Biochemist: The target is an AraC-type arabinose-binding/dimerisation domain-containing protein from Mycobacteriales.

Target sequence: MEGRERDLDSNLVALPPDGGIGMHTGPDLDVLVHVLSGSGQLSTEEGIINLHPGALLWLPRRSRRQFTAGPEGLQYLTVHQRRQALALEPAVPQGS

Starting nanobody, numbered sequentially: EVQLVESGGGLVQPGGSLRLSCTASGMILSNYTTGWYRQAPGNQRELAATINNDGSIKYADSVKGRFTISRDKNTVYLQMNSLKPEDTAVYYCHLLEISSADYVDQYWGQGTQVTVSS

Backbone model:
Amino acid sequence: MEGRERDLDSNLVALPPDGGIGMHTGPDLDVLVHVLSGSGQLSTEEGIINLHPGALLWLPRRSRRQFTAGPEGLQYLTVHQRRQALALEPAVPQGS
Amino acid sequence: EVQLVESGGGLVQPGGSLRLSCTASGMILSNYTTGWYRQAPGNQRELAATINNDGSIKYADSVKGRFTISRDKNTVYLQMNSLKPEDTAVYYCHLLEISSADYVDQYWGQGTQVTVSS
């Protein structure tokens, strides 16, 4: 354990065959997307990107995106900056 | 924690109808995709119908025109008409919620058996 909070958060998403995530606005954080397996499409404001293993993409903060999984499903990793709470009193990991 | 409770399955004759229901508990419904998947013995789980978070609806080709998906607050329905023996399967309710940090939480129901047989 390093003794400091991590700077990045990651999430593994596994979409079922022919499933998806409808068009939505992303978080107020830039998001890196890395496709691990399966197939699908990513629809953005700028067009459609075919997804295949190894694809690496950058989704700008607050951009709109839609994921559609292919017949074998779609697994991808998201990585973004660790989101601090938008609180009036930000937590300080080490006080004093 | 979100729990999905399915009901409405059963035995029906070919040409008959069934209405499946799936009620979500413990959830605030703002940005989610929901629907029904089905799995027959020896087959992989496949999509039957979904309602995406943007309201758009998708059906598998094999059920198009016979099945109708709809939702009301915390319940999603699948109206299945003109049922055929090949519709026999366990039907699973699926819900996918997108959090504010683009985290994705997925939930599956326990499944409800639909059997179409004379």

Structural biologist: Every structure and outcome here is a computed prediction, and none is confirmed by experiment.

Biochemist: What happens when we mutate the nanobody's tyrosine 32 to asparagine and asparagine 52 to phenylalanine?

Structural biologist: Predicted binding is about unchanged, so the starting design remains the incumbent. In CDR2, position 52 trades contact with target Gly22 for Gly20. Position 32, in CDR1, has no steady contact either way.

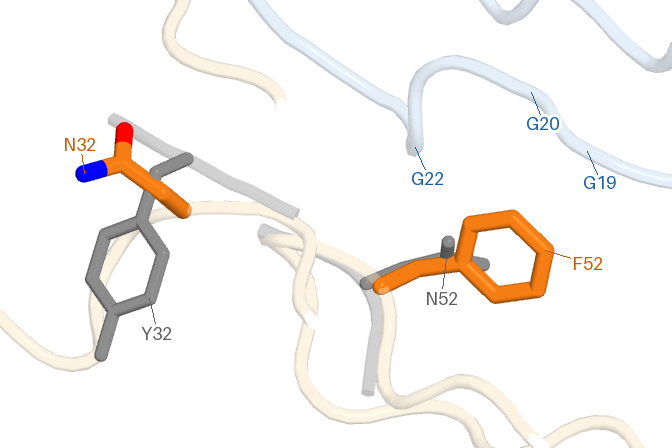
Asparagine 52 to phenylalanine and tyrosine 32 to asparagine, with old side chains gray, new ones orange, and target Gly19, Gly20 and Gly22 blue. Only one of the repeated predictions is pictured each time, with dashes for its possible hydrogen bonds; a bond that most other predictions lack is treated as absent in the text.

Biochemist: In CDR3, how about alanine 101 to leucine, tyrosine 103 to arginine and valine 104 to aspartate?

Structural biologist: That is expected to hurt badly. Leu101 reaches target Pro27 and Val31, but Asp104 gives up valine's hydrophobic contact with target Val13. The nanobody also loses its hydrogen bond to Asp9 and salt bridge to Arg65.

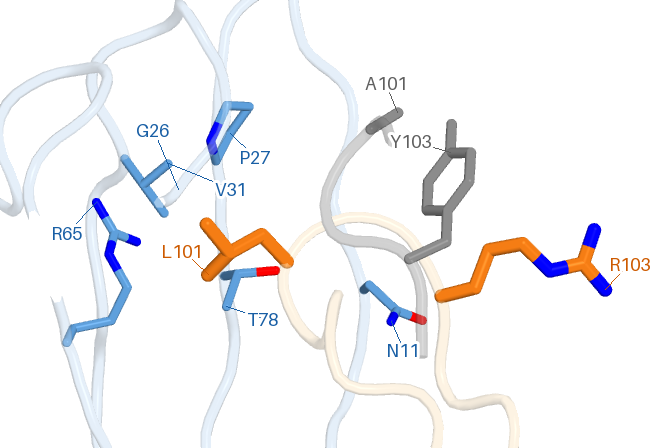
Alanine 101 to leucine and tyrosine 103 to arginine near target Asn11, Pro27 and Val31, old binder overlaid on the new pose.

Biochemist: And asparagine 52 to phenylalanine with isoleucine 98 to leucine?

Structural biologist: This is a better predicted binder and becomes the incumbent. Phe52 now covers target Gly19, Gly20 and Gly22, whose lack of side chains plausibly lets a ring lie close. Leu98 keeps isoleucine's contacts with target Ile21 and His24. Neither mutation earns the credit alone.

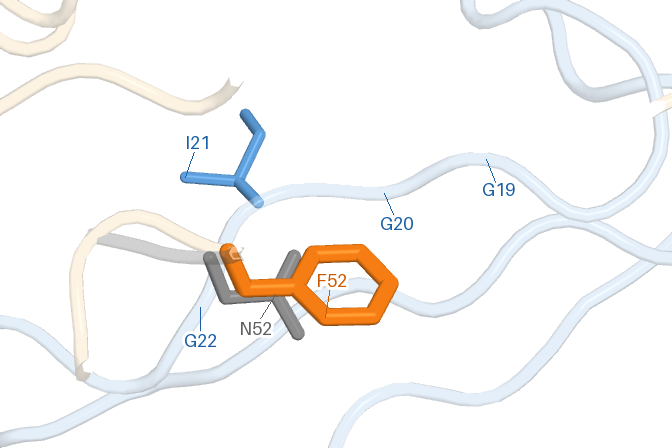
Asparagine 52 to phenylalanine beside target Gly19, Gly20 and Gly22.

Biochemist: Next, threonine 33 to histidine, phenylalanine 52 to glutamine and leucine 98 to valine?

Structural biologist: A far poorer predicted binder, with no reliable placement on the target. Removing the ring from the glycines and shortening residue 98 may both cost packing.

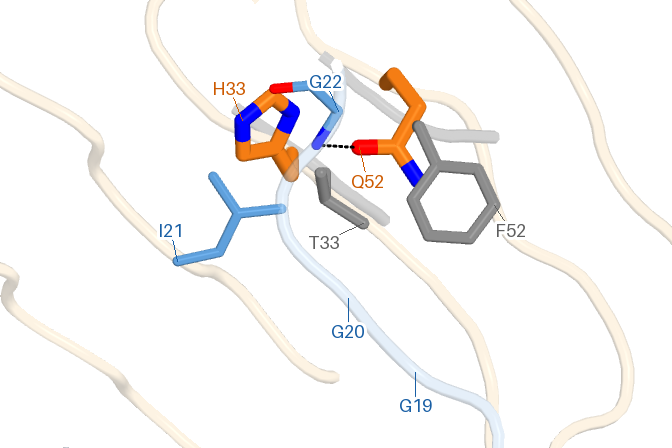
Phenylalanine 52 to glutamine and threonine 33 to histidine near target Gly19 through Gly22.

Biochemist: What about asparagine 53 to serine, aspartate 54 to glutamate and leucine 98 to arginine?

Structural biologist: They are expected to hurt considerably. Positions 53 and 54 lose their hydrogen bonds to the target backbone at Gly22 and Met23, suggesting that side-chain reach matters. Arg98 keeps target His24 but loses Ile21.

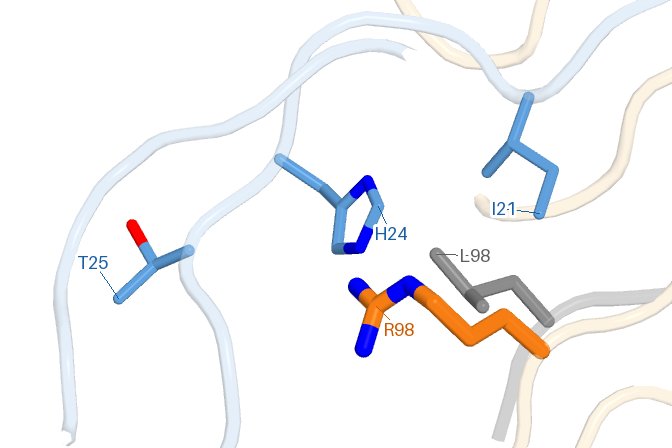
Leucine 98 to arginine beside target Ile21 and His24.

Biochemist: Asparagine 53 to leucine, aspartate 54 to glutamine and leucine 96 to tyrosine?

Structural biologist: This is a much poorer predicted binder, and its position is uncertain. Leucine cannot replace Asn53's side-chain hydrogen bond, and tyrosine may be too bulky where Leu96 meets target Ile21.

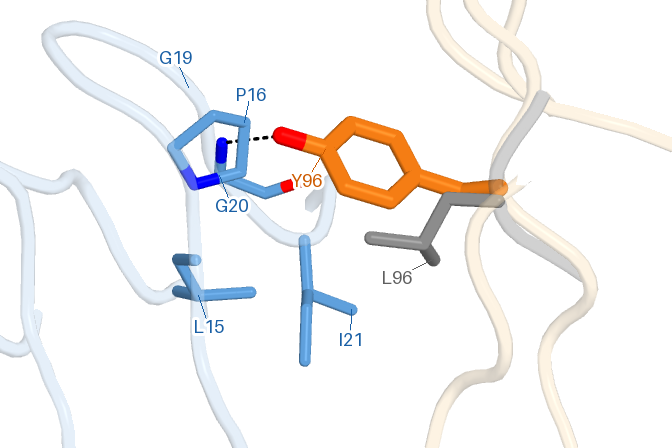
Leucine 96 to tyrosine near target Leu15, Pro16 and Ile21.

Biochemist: Suppose we take threonine 33 to arginine and leucine 98 to histidine.

Structural biologist: That is expected to hurt severely, and no trustworthy complex emerges. Arginine might crowd the target's glycines, which Thr33 only grazes, while histidine is a more polar neighbour for target Ile21.

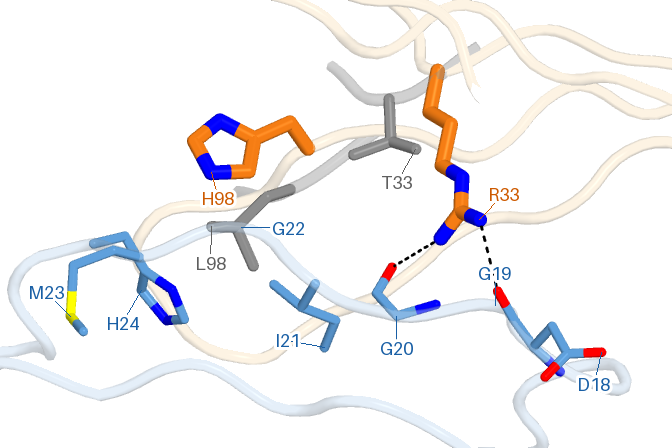
Leucine 98 to histidine and threonine 33 to arginine along target Asp18 through His24.

Biochemist: How do serine 100 to lysine and valine 104 to proline fare?

Structural biologist: They give a poorer predicted binder, though the contacts don't explain why. Lys100, like serine, only brushes target Arg83, and Pro104 keeps target Val13 while adding Ile21.

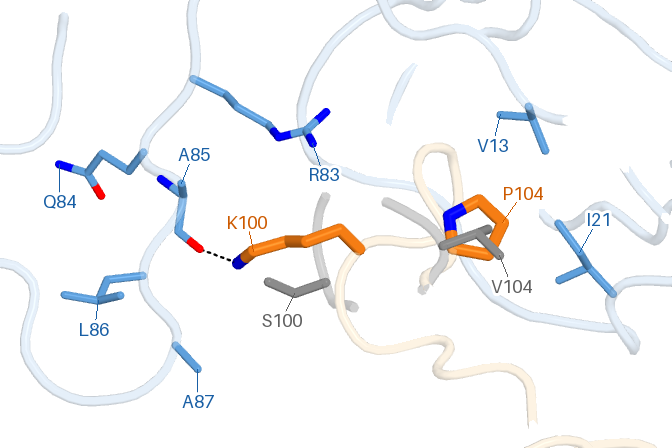
Valine 104 to proline and serine 100 to lysine near target Val13, Ile21 and Arg83.

Biochemist: And leucine 96 to isoleucine with leucine 98 to serine?

Structural biologist: The pair is expected to hurt greatly. Both positions loosen their hold on target Ile21, the nanobody shifts, and its Asp54 loses the bond to Met23. Shape may matter as well as hydrophobicity.

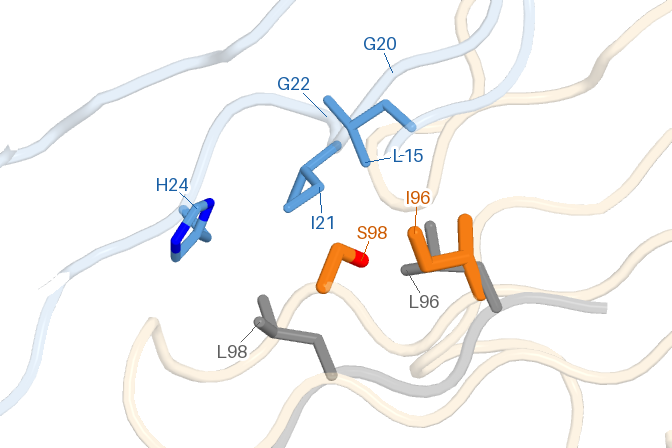
Leucine 98 to serine and leucine 96 to isoleucine around target Ile21 and His24.

Biochemist: What of serine 100 to glutamate, tyrosine 103 to arginine and glutamine 106 to asparagine?

Structural biologist: These are expected to help, and all carry forward. Asn106 preserves the hydrogen bond to target Ala14's backbone, Glu100 has no steady contact, and Arg103 only skims target Asn11, where tyrosine packed. The gain may be indirect, since the nanobody's Ala101 backbone now bonds to Asn11.

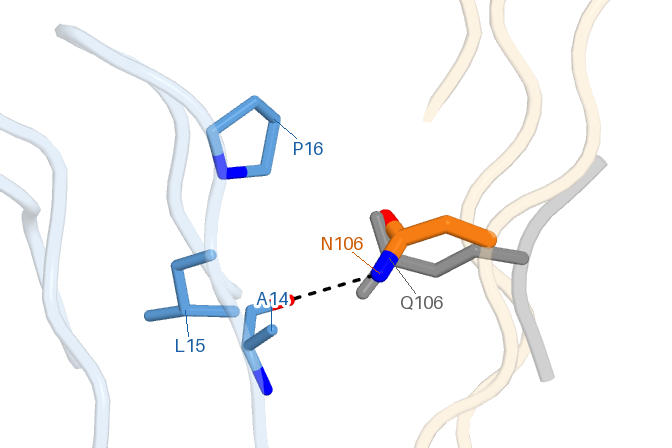
Glutamine 106 to asparagine beside target Ala14, Leu15 and Pro16.

Biochemist: Now asparagine 31 to isoleucine, threonine 33 to valine and alanine 101 to leucine?

Structural biologist: This is a better predicted binder, and the new incumbent. Ile31 adds packing against target His24, while Val33 stays peripheral. Leu101 keeps alanine's contacts and adds a backbone bond to target His80, and Asp102's backbone bonds to target Asn11. These gains apparently outweigh Asp54 losing its contacts and Leu98 leaving target Ile21.

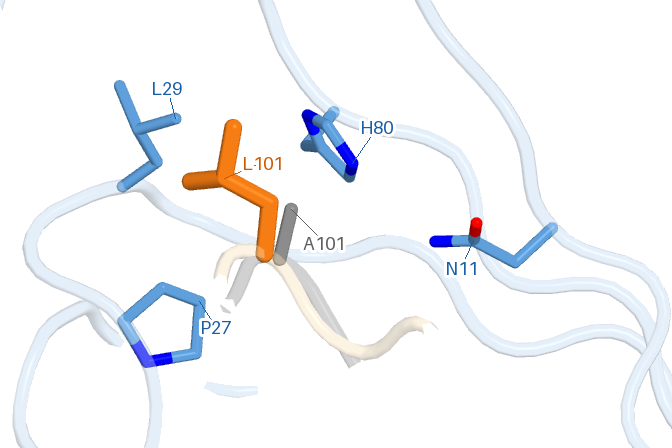
Alanine 101 to leucine near target Asn11, Pro27 and His80.

Biochemist: Then aspartate 102 to serine, arginine 103 to histidine and asparagine 106 to glutamate?

Structural biologist: A far poorer predicted binder. His103 gains a hydrogen bond to target His80, but positions 101 and 102 lose their backbone bonds to target Asn11. Glu106, whose side chain cannot normally donate a hydrogen bond, lets go of target Ala14.

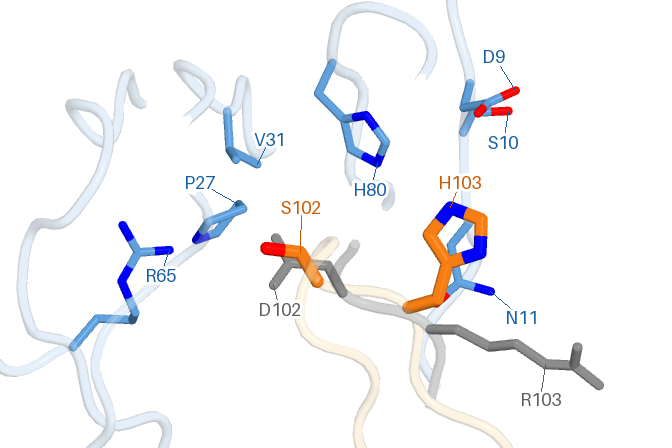
Aspartate 102 to serine and arginine 103 to histidine near target Asn11, Pro27 and His80.

Biochemist: Leucine 101 to methionine, aspartate 102 to lysine and arginine 103 to tyrosine?

Structural biologist: They are expected to hurt. Tyr103 bonds to target His24 and Arg65, but Met101 leaves Asn11 and His80 for Ala85. The nanobody's Lys58 also loses its salt bridge to target Asp18.

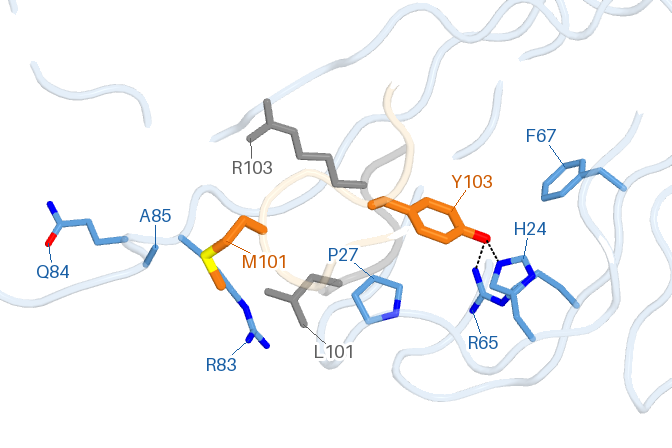
Arginine 103 to tyrosine and leucine 101 to methionine near target His24, Arg65 and Ala85, old binder overlaid on the new pose.

Biochemist: What about tyrosine 32 to asparagine, asparagine 53 to phenylalanine and glutamate 100 to serine?

Structural biologist: That is a much poorer predicted binder, with no dependable docking. Positions 32 and 100 have no steady contacts to lose, so suspicion falls on removing Asn53's bonds to target Gly22 and Met23.

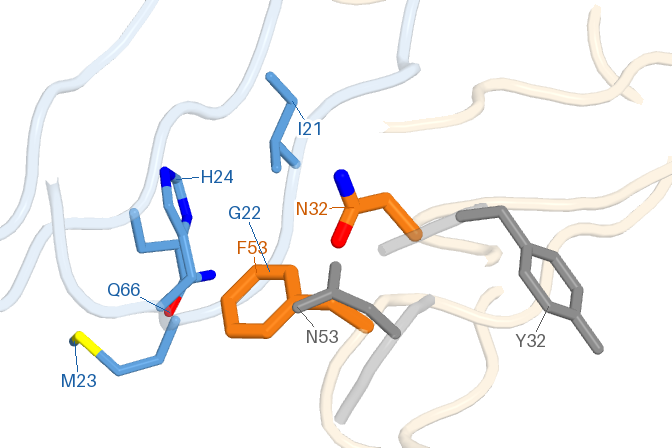
Asparagine 53 to phenylalanine and tyrosine 32 to asparagine near target Gly22 and Met23, overlaid on the incumbent's pose.

Biochemist: Valine 33 to threonine, phenylalanine 52 to threonine and leucine 101 to glycine?

Structural biologist: These are expected to hurt substantially. Thr52 no longer covers target Gly19 and Gly20, and Gly101 keeps Asn11 but loses His80. The smaller residues probably leave too little packing.

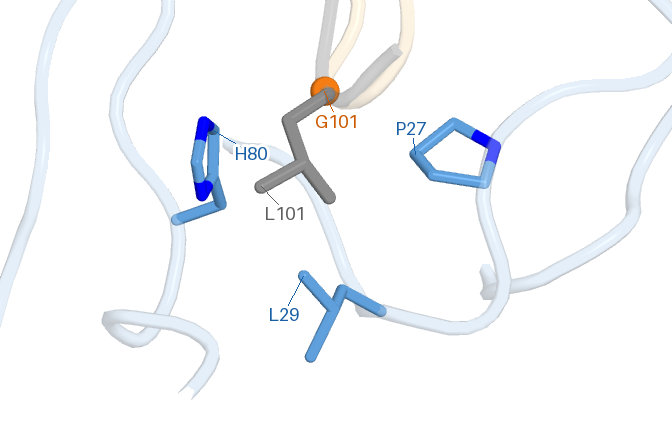
Leucine 101 to glycine near target Pro27, Leu29 and His80.

Biochemist: And phenylalanine 52 to isoleucine, leucine 96 to valine and arginine 103 to tyrosine?

Structural biologist: A far poorer predicted binder, which cannot be placed with confidence. Branched isoleucine may fit the target's glycines less well than a flat ring, and valine may fall short of target Ile21.

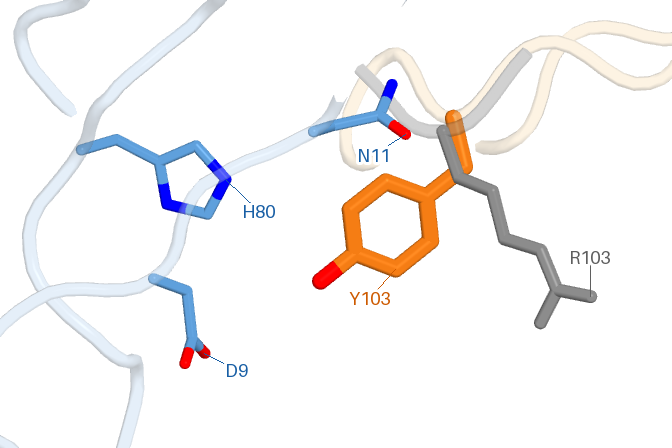
Arginine 103 to tyrosine near target Asp9, Asn11 and His80.

Biochemist: How about leucine 101 to glycine, aspartate 105 to serine and asparagine 106 to glutamine?

Structural biologist: This is expected to hurt. Gln106 still bonds to target Ala14, and position 105 remains out of contact. Gly101 disengages, and Asp102 exchanges target Asn11 and Thr78 for a salt bridge to Arg65. Glycine's flexibility may loosen the loop.

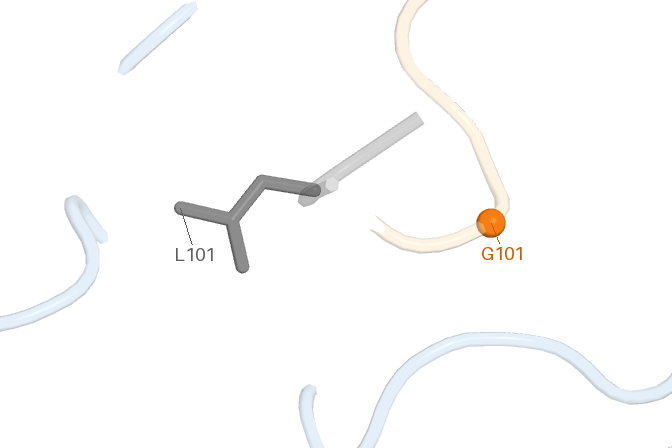
Leucine 101 to glycine, old binder overlaid on the new pose, with no target residue near enough to draw.

Biochemist: Leucine 96 to threonine and leucine 98 to arginine?

Structural biologist: They make a much poorer predicted binder. Arg98 packs against target Ile21 and hydrogen-bonds to His24, but small, polar Thr96 loses Ile21, and the nanobody's Asn53 loses its bond to Met23.

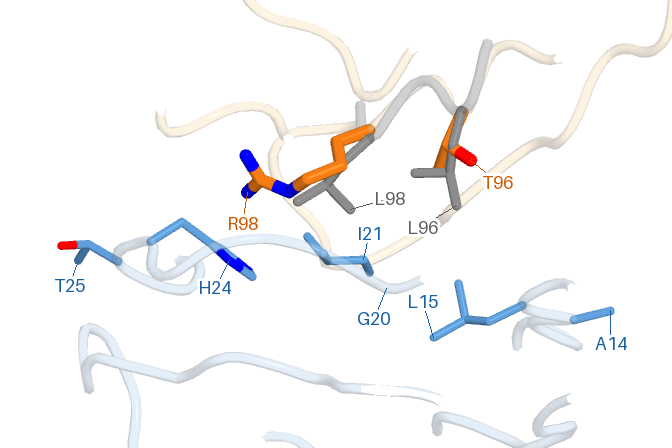
Leucine 98 to arginine and leucine 96 to threonine near target Leu15, Ile21 and His24.

Biochemist: Which design is best overall?

Structural biologist: The incumbent from round eleven, a far better predicted binder than the start, with a confidently modelled interface. It carries Ile31, Val33, Phe52, Leu98, Glu100, Leu101, Arg103 and Asn106.

Its sequence: EVQLVESGGGLVQPGGSLRLSCTASGMILSIYVTGWYRQAPGNQRELAATIFNDGSIKYADSVKGRFTISRDKNTVYLQMNSLKPEDTAVYYCHLLELSELDRVDNYWGQGTQVTVSS

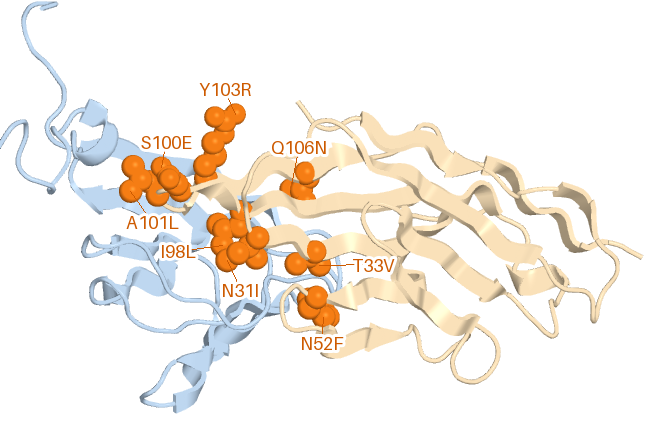
The final complex, with target pale blue, binder pale orange and side chains differing from the start as orange spheres.

Biochemist: So what does this target want from a binder?

Structural biologist: The predictions favor close packing and backbone hydrogen bonds along the target's Pro16 to His24 loop. That means an aromatic ring at nanobody position 52 over the glycines, Asn53 bonding to Gly22 and Met23, Leu96 against Ile21, and hydrophobic Ile31 and Leu98 against His24. The nanobody's Tyr37, His94 and Trp108 surround target Pro16, while Leu47 and Lys58 meet Asp18, though no round varies these.

In CDR3 they favor Leu101 against target His80, backbone bonds from 101 and 102 to Asn11, hydrophobic Val104 on Val13, and an amide at 106 for Ala14.

They disfavor replacing Asn53 or Leu96, losing the ring at 52, bulk at 33, polar residues at 98 and glycine at 101. Because mutations always come in groups, these preferences are inferences, and context matters: Leu101 and Arg103 appear in both a far poorer design and the best one.